# Side-chain recognition between a nanobody and a HicA toxin

The target was a type II toxin-antitoxin system HicA family toxin from Prevotella intermedia.

Target sequence: MFAYMWHLCYLCIVDKTKEFFKFMKYNQLYKELRKAGCLLTQHGAEHDEWSNPSTGAKIRIPRHGSHEVKTGLLKKIYKVLLGQ

Starting nanobody, numbered sequentially along the chain: EVQLLESGGGLVQPGGSLRLSCAASGRTSSDFLLAWFRQAPGKERELVSEIDDDGNLYYADSVKGRFTISRDNSKNTLYLQMNSLKPEDTAVYYCNALDQRGDSLQEYWGQGTLVTVSS

Co-folded model of the target and the binder:
Amino acid sequence: MFAYMWHLCYLCIVDKTKEFFKFMKYNQLYKELRKAGCLLTQHGAEHDEWSNPSTGAKIRIPRHGSHEVKTGLLKKIYKVLLGQ
Amino acid sequence: EVQLLESGGGLVQPGGSLRLSCAASGRTSSDFLLAWFRQAPGKERELVSEIDDDGNLYYADSVKGRFTISRDNSKNTLYLQMNSLKPEDTAVYYCNALDQRGDSLQEYWGQGTLVTVSS
Repeated sequence: MFAYMWHLCYLCIVDKTKEFFKFMKYNQLYKELRKAGCLLTQHGAEHDEWSNPSTGAKIRIPRHGSHEVKTGLLKKIYKVLLGQ
Repeated sequence: EVQLLESGGGLVQPGGSLRLSCAASGRTSSDFLLAWFRQAPGKERELVSEIDDDGNLYYADSVKGRFTISRDNSKNTLYLQMNSLKPEDTAVYYCNALDQRGDSLQEYWGQGTLVTVSS
């Protein structure tokens, strides 16, 4: 499924992904991580631990709900938790 | 400051239906993300369905077309209507609320209600 979606609409998907990452807020990031199978596993003072139980991957993410996620950090989170 | 209590679990035959309820006590608002998770024996918790703060609905692929999430804000209650149940739906079902107001990210869990689908 994922590979076929990638081939069928590569340019459209890439464009929407760039726009999506450019303006993603932390609150939206948290929703997307939960839908992707990740869980909030530890609550910290300024950062929370998010985990992908299917792979065991973990990363600490700032608690900044209404703030935009910088693109570099967003790419790192997706790479660490989702292999993307 | 929010307490969640699930009910409606039980033993049902494949193809049957159950309706889960989650009563919330304490302050809640439409800004909470409300969700059902489930955990089968020996597996990790997984998100089943969610109503987000904009009212958008999410369903895991494994339950789409069979489960319906809804809420009644006047009663502070979240529901999960489960139809066409399969043995693979056997799990403890947990109600979940996530408070995203401001920069909070306070998460609340119920104690769970057991659903067993077996012939």

All structures and binding outcomes described here were computed predictions, not measurements.

## 1. Position 105

Mutating leucine 105 to phenylalanine in the binder's CDR3 gave a candidate that greatly underperformed the starting design, the initial reference, in silico. Leu105 had nestled among the target's Tyr30, Leu40 and Arg63, whereas the mutant could not be placed reliably on the target. A rigid aromatic ring may have been too bulky for this site.

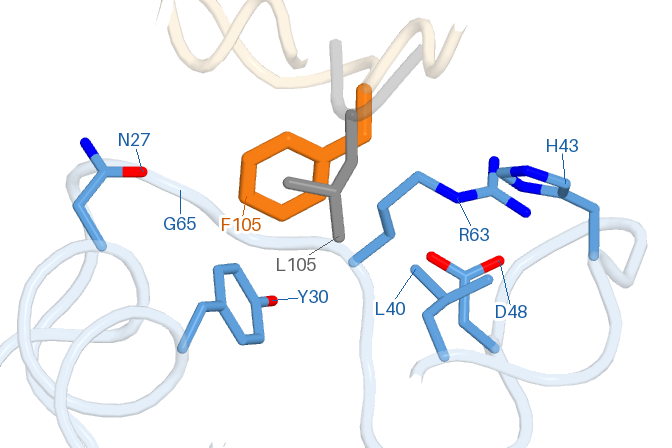
Leucine 105 to phenylalanine near the target's Tyr30, Leu40 and Arg63, with the old side chain gray, the new one orange and target residues blue. In every panel, a dashed line is a polar contact in that particular model; the text counts only contacts that most of the models share.

## 2. Position 106

With glutamine 106 changed to arginine in CDR3, the candidate outperformed the reference in silico and replaced it. Neither side chain kept a lasting contact with the target, so the contacts left the gain unexplained.

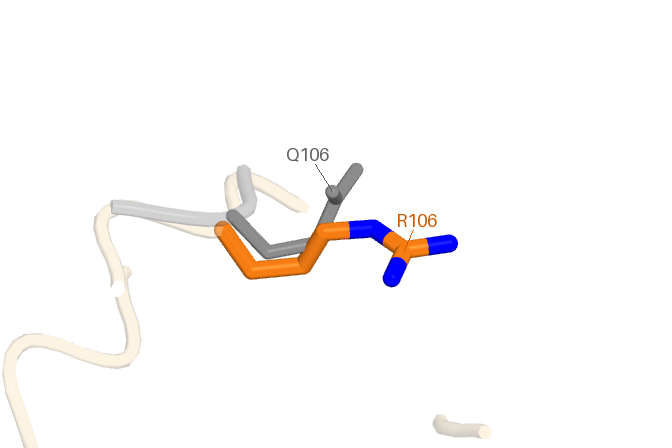
Glutamine 106 to arginine, with no target residue near enough to be drawn.

## 3. Positions 35 and 53

This candidate combined alanine 35 to valine in CDR1 with aspartate 53 to tryptophan in CDR2, and it underperformed by a wide margin in silico. The binder's Ala35 had grazed the target's Arg34, and its Asp53 had formed a salt bridge with the target's Lys31. No dependable binding mode emerged afterward. Lost charge pairing and added bulk were both plausible causes.

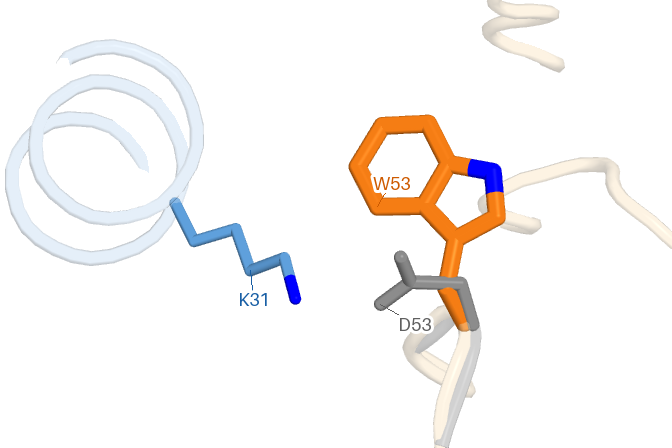
Aspartate 53 to tryptophan beside the target's Lys31, with the variant laid onto the earlier pose.

## 4. Positions 100 and 101

Glutamine 100 to leucine and arginine 101 to serine, both in CDR3, together outperformed the reference in silico and were carried forward. Gln100 had hydrogen-bonded to the target's Asn27, while Leu100 simply rested against it. Binder position 101 had no persistent contact before or after. Those hydrogen bonds were evidently dispensable, but neither mutation could be credited alone.

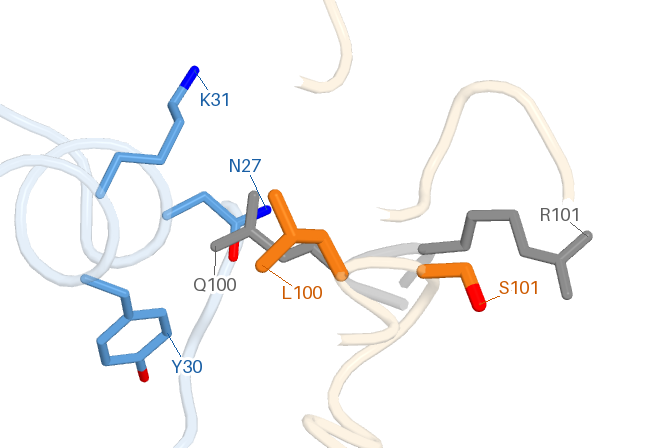
Glutamine 100 to leucine and arginine 101 to serine, with the target's Asn27, Tyr30 and Lys31.

## 5. Positions 52 and 105

Aspartate 52 to lysine in CDR2, paired with leucine 105 to methionine, underperformed severely in silico. The binder adopted a different pose. Its Asp52 had brushed the target's Lys31, but Lys52 found no stable partner. Met105 lay against the target's Tyr30, Lys31 and Trp50 and made a backbone-to-backbone hydrogen bond with Asn27, giving up Leu40 and Arg63. Repulsion between the new lysine and the target's positively charged helix may have contributed.

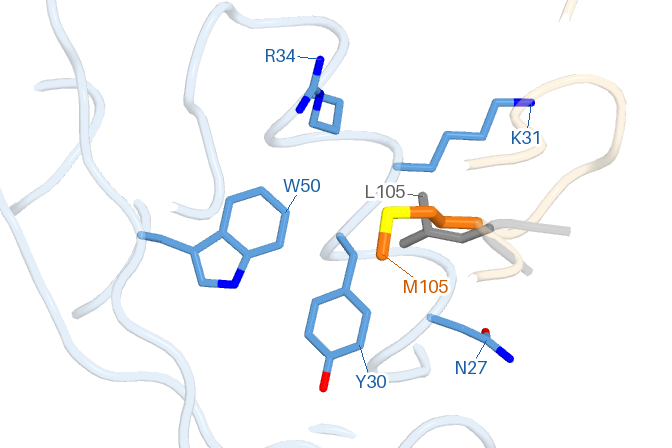
Leucine 105 to methionine near the target's Asn27, Tyr30, Lys31 and Trp50, with the old binder laid onto the new pose.

## 6. Position 52

The mutation of aspartate 52 to glutamate outperformed the reference in silico and was kept. Where Asp52 had only skimmed the target's Lys31, Glu52 lay along it and formed a salt bridge with the target's Lys35. The binder's Leu33 also gained contact with the target's Arg34. The extra methylene group probably brought the negative charge within reach of Lys35.

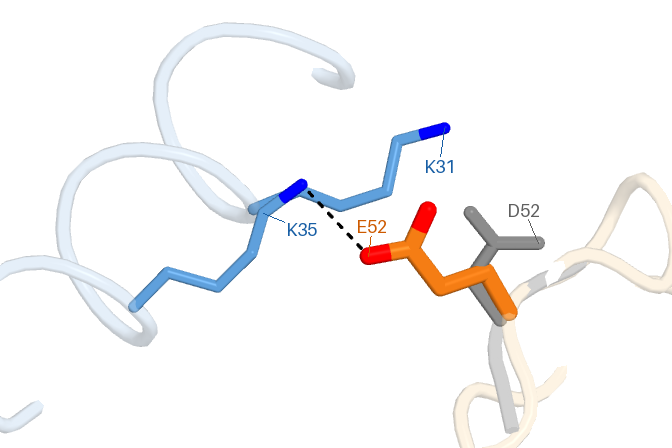
Aspartate 52 to glutamate, with the target's Lys31 and Lys35.

## 7. Position 105

In silico, leucine 105 to threonine underperformed heavily. Thr105 retained the target's Tyr30 but lost Leu40 and Arg63, and the binder's Leu33 parted from the target's Arg34. New hydrogen bonds, from binder Leu100 to target Asn27 and from binder Asp103 to target Ser66, did not compensate. Threonine was probably too short and polar to fill the site.

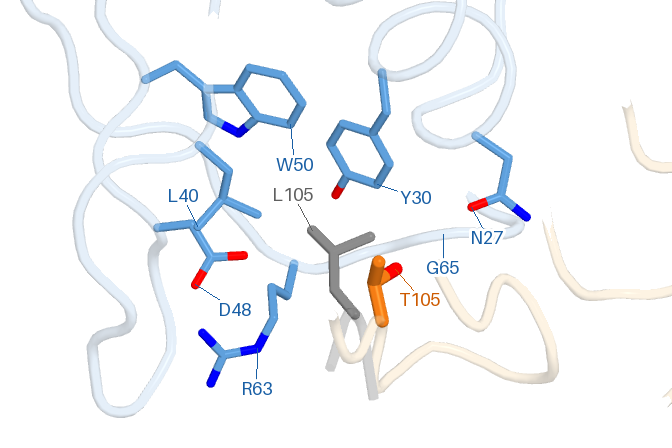
Leucine 105 to threonine, with target residues including Tyr30, Leu40 and Arg63.

## 8. Position 105

Leucine 105 to methionine, this time alone, matched the reference in silico and was not adopted. Met105 preserved contact with the target's Tyr30 and Arg63, though not Leu40. A flexible nonpolar chain of similar size apparently sufficed. This suggested that the setback in candidate 5 arose from the binder's Lys52 or from the combination.

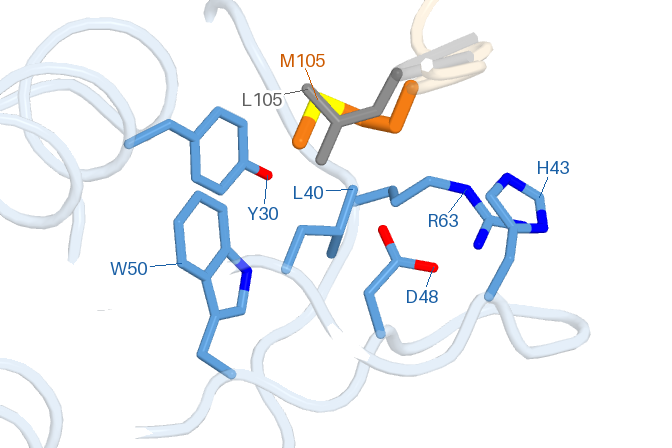
Leucine 105 to methionine, with target residues including Tyr30, Leu40 and Arg63.

## 9. Position 98

The candidate carrying leucine 98 to tyrosine in CDR3 drastically underperformed in silico. Leu98 had leaned on the target's Arg34, and with tyrosine the complex had no trustworthy predicted arrangement. Arg34 was already surrounded by binder side chains, including Phe37, Glu50, Asn96 and Glu107, so there may have been no room for another ring.

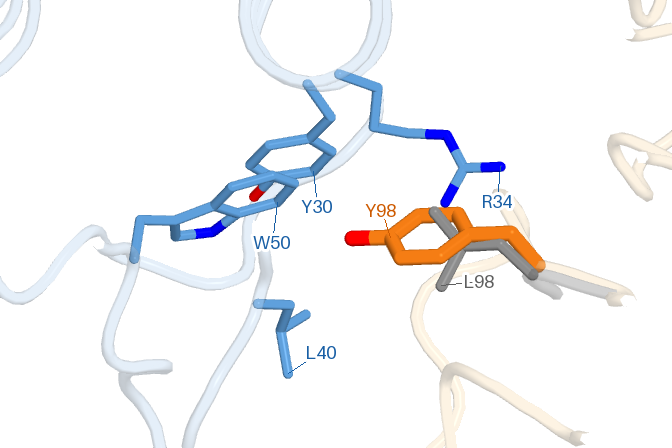
Leucine 98 to tyrosine, with the target's Tyr30, Arg34, Leu40 and Trp50.

## 10. Positions 58 and 107

Tyrosine 58 to histidine in CDR2 and glutamate 107 to aspartate in CDR3 jointly underperformed in silico. His58 still met the target's Lys35, as tyrosine had. Glu107 had formed a salt bridge with the target's Arg34 and touched Leu40, but Asp107 only skirted these residues and His43. The binder's framework Leu47 also lost Arg34. The shortened acid was the likelier cause, although it was not tested alone.

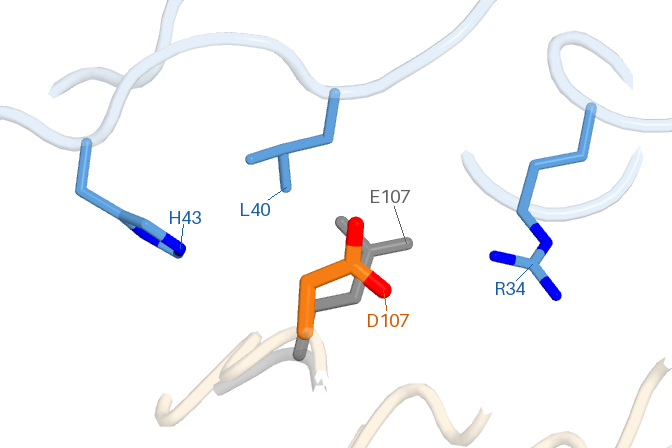
Glutamate 107 to aspartate, with the target's Arg34, Leu40 and His43.

## 11. Position 105

Changing leucine 105 to lysine left the candidate underperforming sharply in silico. Lys105 kept the target's Tyr30 and Arg63, lost Leu40, and added a salt bridge with Asp48 and a backbone hydrogen bond to His43. Since methionine had lost Leu40 without penalty, the charge was the more likely problem. Stripping water from an ammonium group near the target's Arg63 may have cost more than the salt bridge returned.

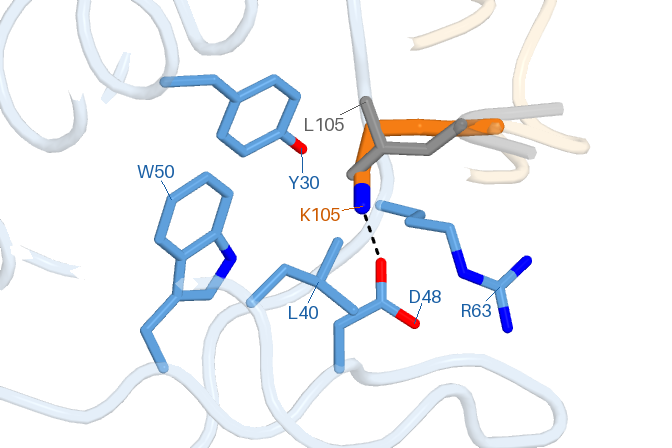
Leucine 105 to lysine, with target residues including Tyr30, Asp48 and Arg63.

## 12. Positions 52 and 107

Glutamate 52 to aspartate, together with glutamate 107 to aspartate, produced a candidate that greatly underperformed in silico. Asp52 paired with the target's Lys31 instead of Lys35, while Asp107 lost the salt bridge to the target's Arg34 and only grazed it and Leu40. The binder's Leu33 also lost Arg34. Both mutations conserved charge, which pointed to side-chain reach as the missing property.

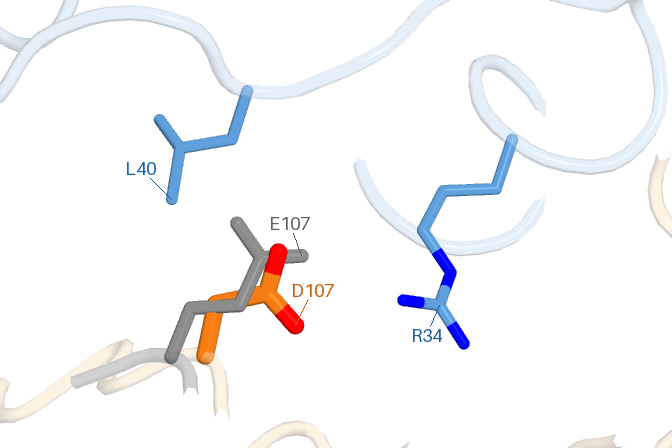
Glutamate 107 to aspartate, with the target's Arg34 and Leu40.

## 13. Position 58

Tyrosine 58 to phenylalanine performed on a par with the reference in silico and was not retained. Phe58 lay against the target's Lys35 as tyrosine had, and the binder's Leu100 gained a backbone hydrogen bond to the target's Asn27. The tyrosine hydroxyl appeared to contribute little.

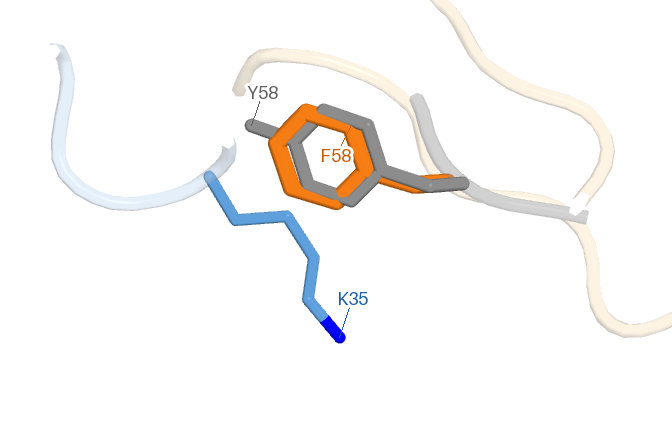
Tyrosine 58 to phenylalanine, with the target's Lys35.

## 14. Positions 100 and 103

A candidate with leucine 100 to alanine and aspartate 103 to tyrosine, both in CDR3, underperformed by a large margin in silico. Ala100 touched the target's Tyr30 in place of Asn27. Asp103 had hydrogen-bonded to the target's loop at Arg63 and Gly65, whereas Tyr103 lay against His64 and His67 and hydrogen-bonded to the latter. The binder's Leu33 lost the target's Arg34. Either mutation could have unsettled the fit of CDR3.

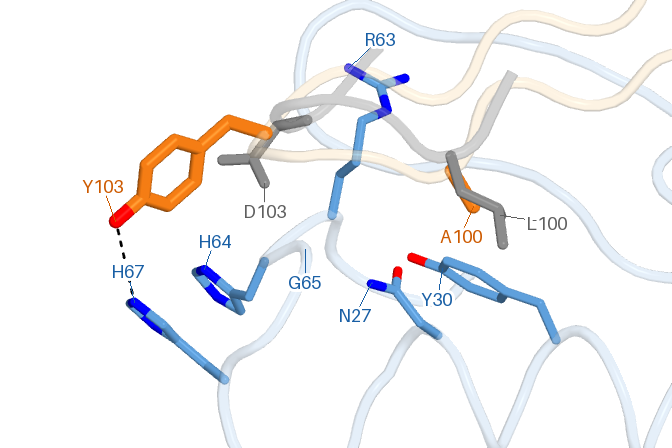
Aspartate 103 to tyrosine and leucine 100 to alanine, with the target's Asn27, Tyr30, Arg63, His64, Gly65 and His67.

## 15. Positions 100 and 106

Combining leucine 100 to isoleucine with arginine 106 to tyrosine led the candidate to underperform in silico. Ile100 stayed against the target's Asn27 and added a backbone hydrogen bond to it. Tyr106 reached the target's His43, where arginine had had no regular partner, but the binder's Leu33 lost the target's Arg34. Removing the arginine that had helped in candidate 2 may have mattered, though the effects could not be separated.

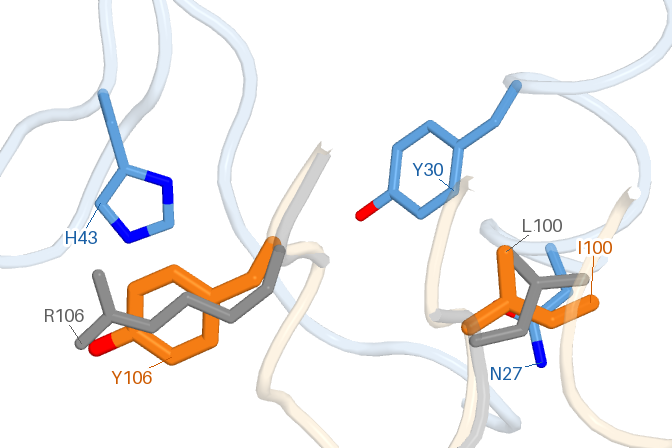
Leucine 100 to isoleucine and arginine 106 to tyrosine, with the target's Asn27, Tyr30 and His43.

## 16. Position 104

Serine 104 to aspartate in CDR3 underperformed the reference in silico. Both side chains made only glancing contact with the target's His43 and Arg63, so the contacts did not account for the decline. Placing an acid near that arginine yielded no salt bridge.

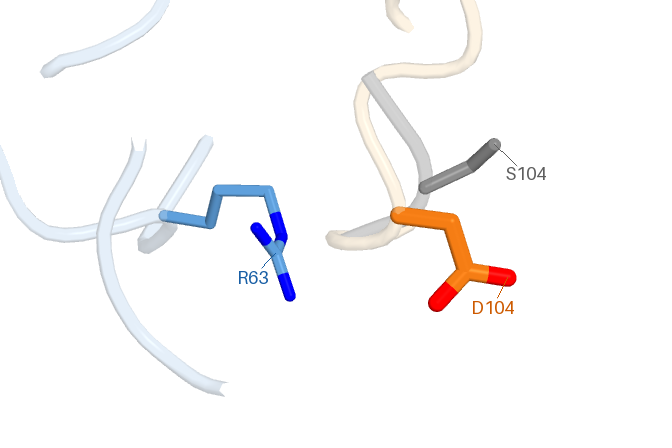
Serine 104 to aspartate, with the target's Arg63.

## 17. Position 53

When aspartate 53 was mutated to phenylalanine, the candidate underperformed severely in silico. Asp53 had formed a salt bridge with the target's Lys31, and the mutant found no convincing position on the target. Together with the tryptophan in candidate 3, this suggested that a bulky, uncharged ring could not stand in for the acid.

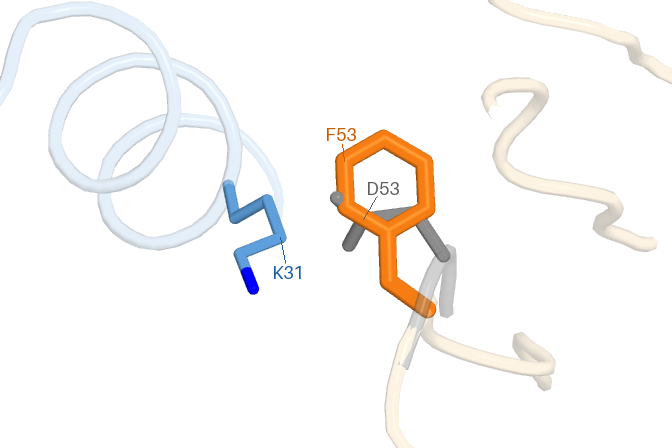
Aspartate 53 to phenylalanine, with the target's Lys31.

## 18. Position 107

The candidate bearing glutamate 107 to valine underperformed in silico. Val107 kept contact with the target's Leu40 but could not form the salt bridge with Arg34. As with aspartate, the likely shortcoming was the absence of a carboxylate that could reach the arginine.

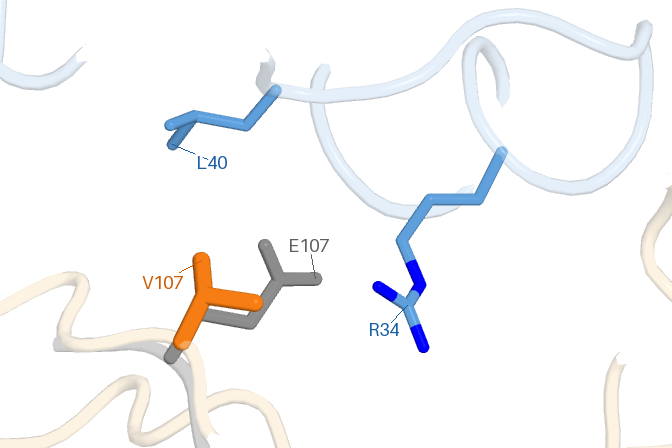
Glutamate 107 to valine, with the target's Arg34 and Leu40.

## The final design

Candidate 6 was the best overall. It carried aspartate 52 to glutamate, glutamine 100 to leucine, arginine 101 to serine and glutamine 106 to arginine. It far outperformed the starting design in silico, and its interface was predicted with confidence.

Final sequence: EVQLLESGGGLVQPGGSLRLSCAASGRTSSDFLLAWFRQAPGKERELVSEIEDDGNLYYADSVKGRFTISRDNSKNTLYLQMNSLKPEDTAVYYCNALDLSGDSLREYWGQGTLVTVSS

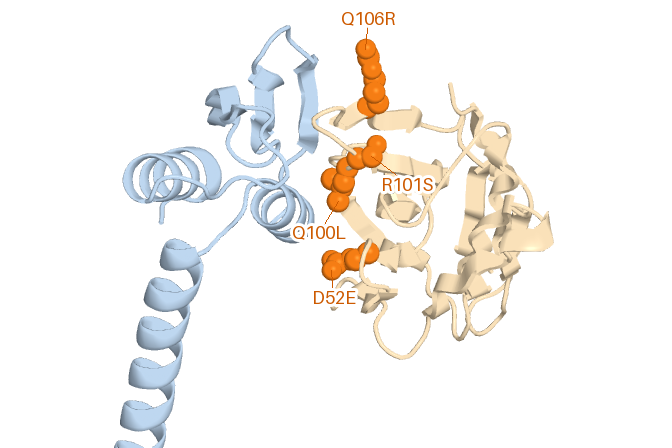
The final complex, with the target pale blue, the binder pale orange and the side chains that differ from the start as orange spheres.

## What the target wanted from a binder

The predictions favored acids that could reach the basic residues of the target's helix. The binder's Glu50 and Glu107 paired with the target's Arg34, Asp53 with Lys31, and Glu52 with Lys35, with glutamate preferred to aspartate at 52 and apparently at 107. The binder's Leu33, Phe37, Leu47, Asn96 and Leu98 completed the enclosure of Arg34.

They also favored a medium-sized nonpolar chain, leucine or methionine, at binder position 105, facing the target's Tyr30 and Arg63. Tyrosine and phenylalanine served equally at 58. The best design also had Leu100 against the target's Asn27, Asp103 bonded to the target's loop, and Arg106, whose benefit remained unexplained.

The predictions disfavored aromatic rings at binder positions 53, 98 and 105, threonine or lysine at 105, aspartate at 104, valine at 107, and probably a positive charge at 52. New hydrogen bonds or salt bridges did not rescue candidates that disturbed the nonpolar fit at 105.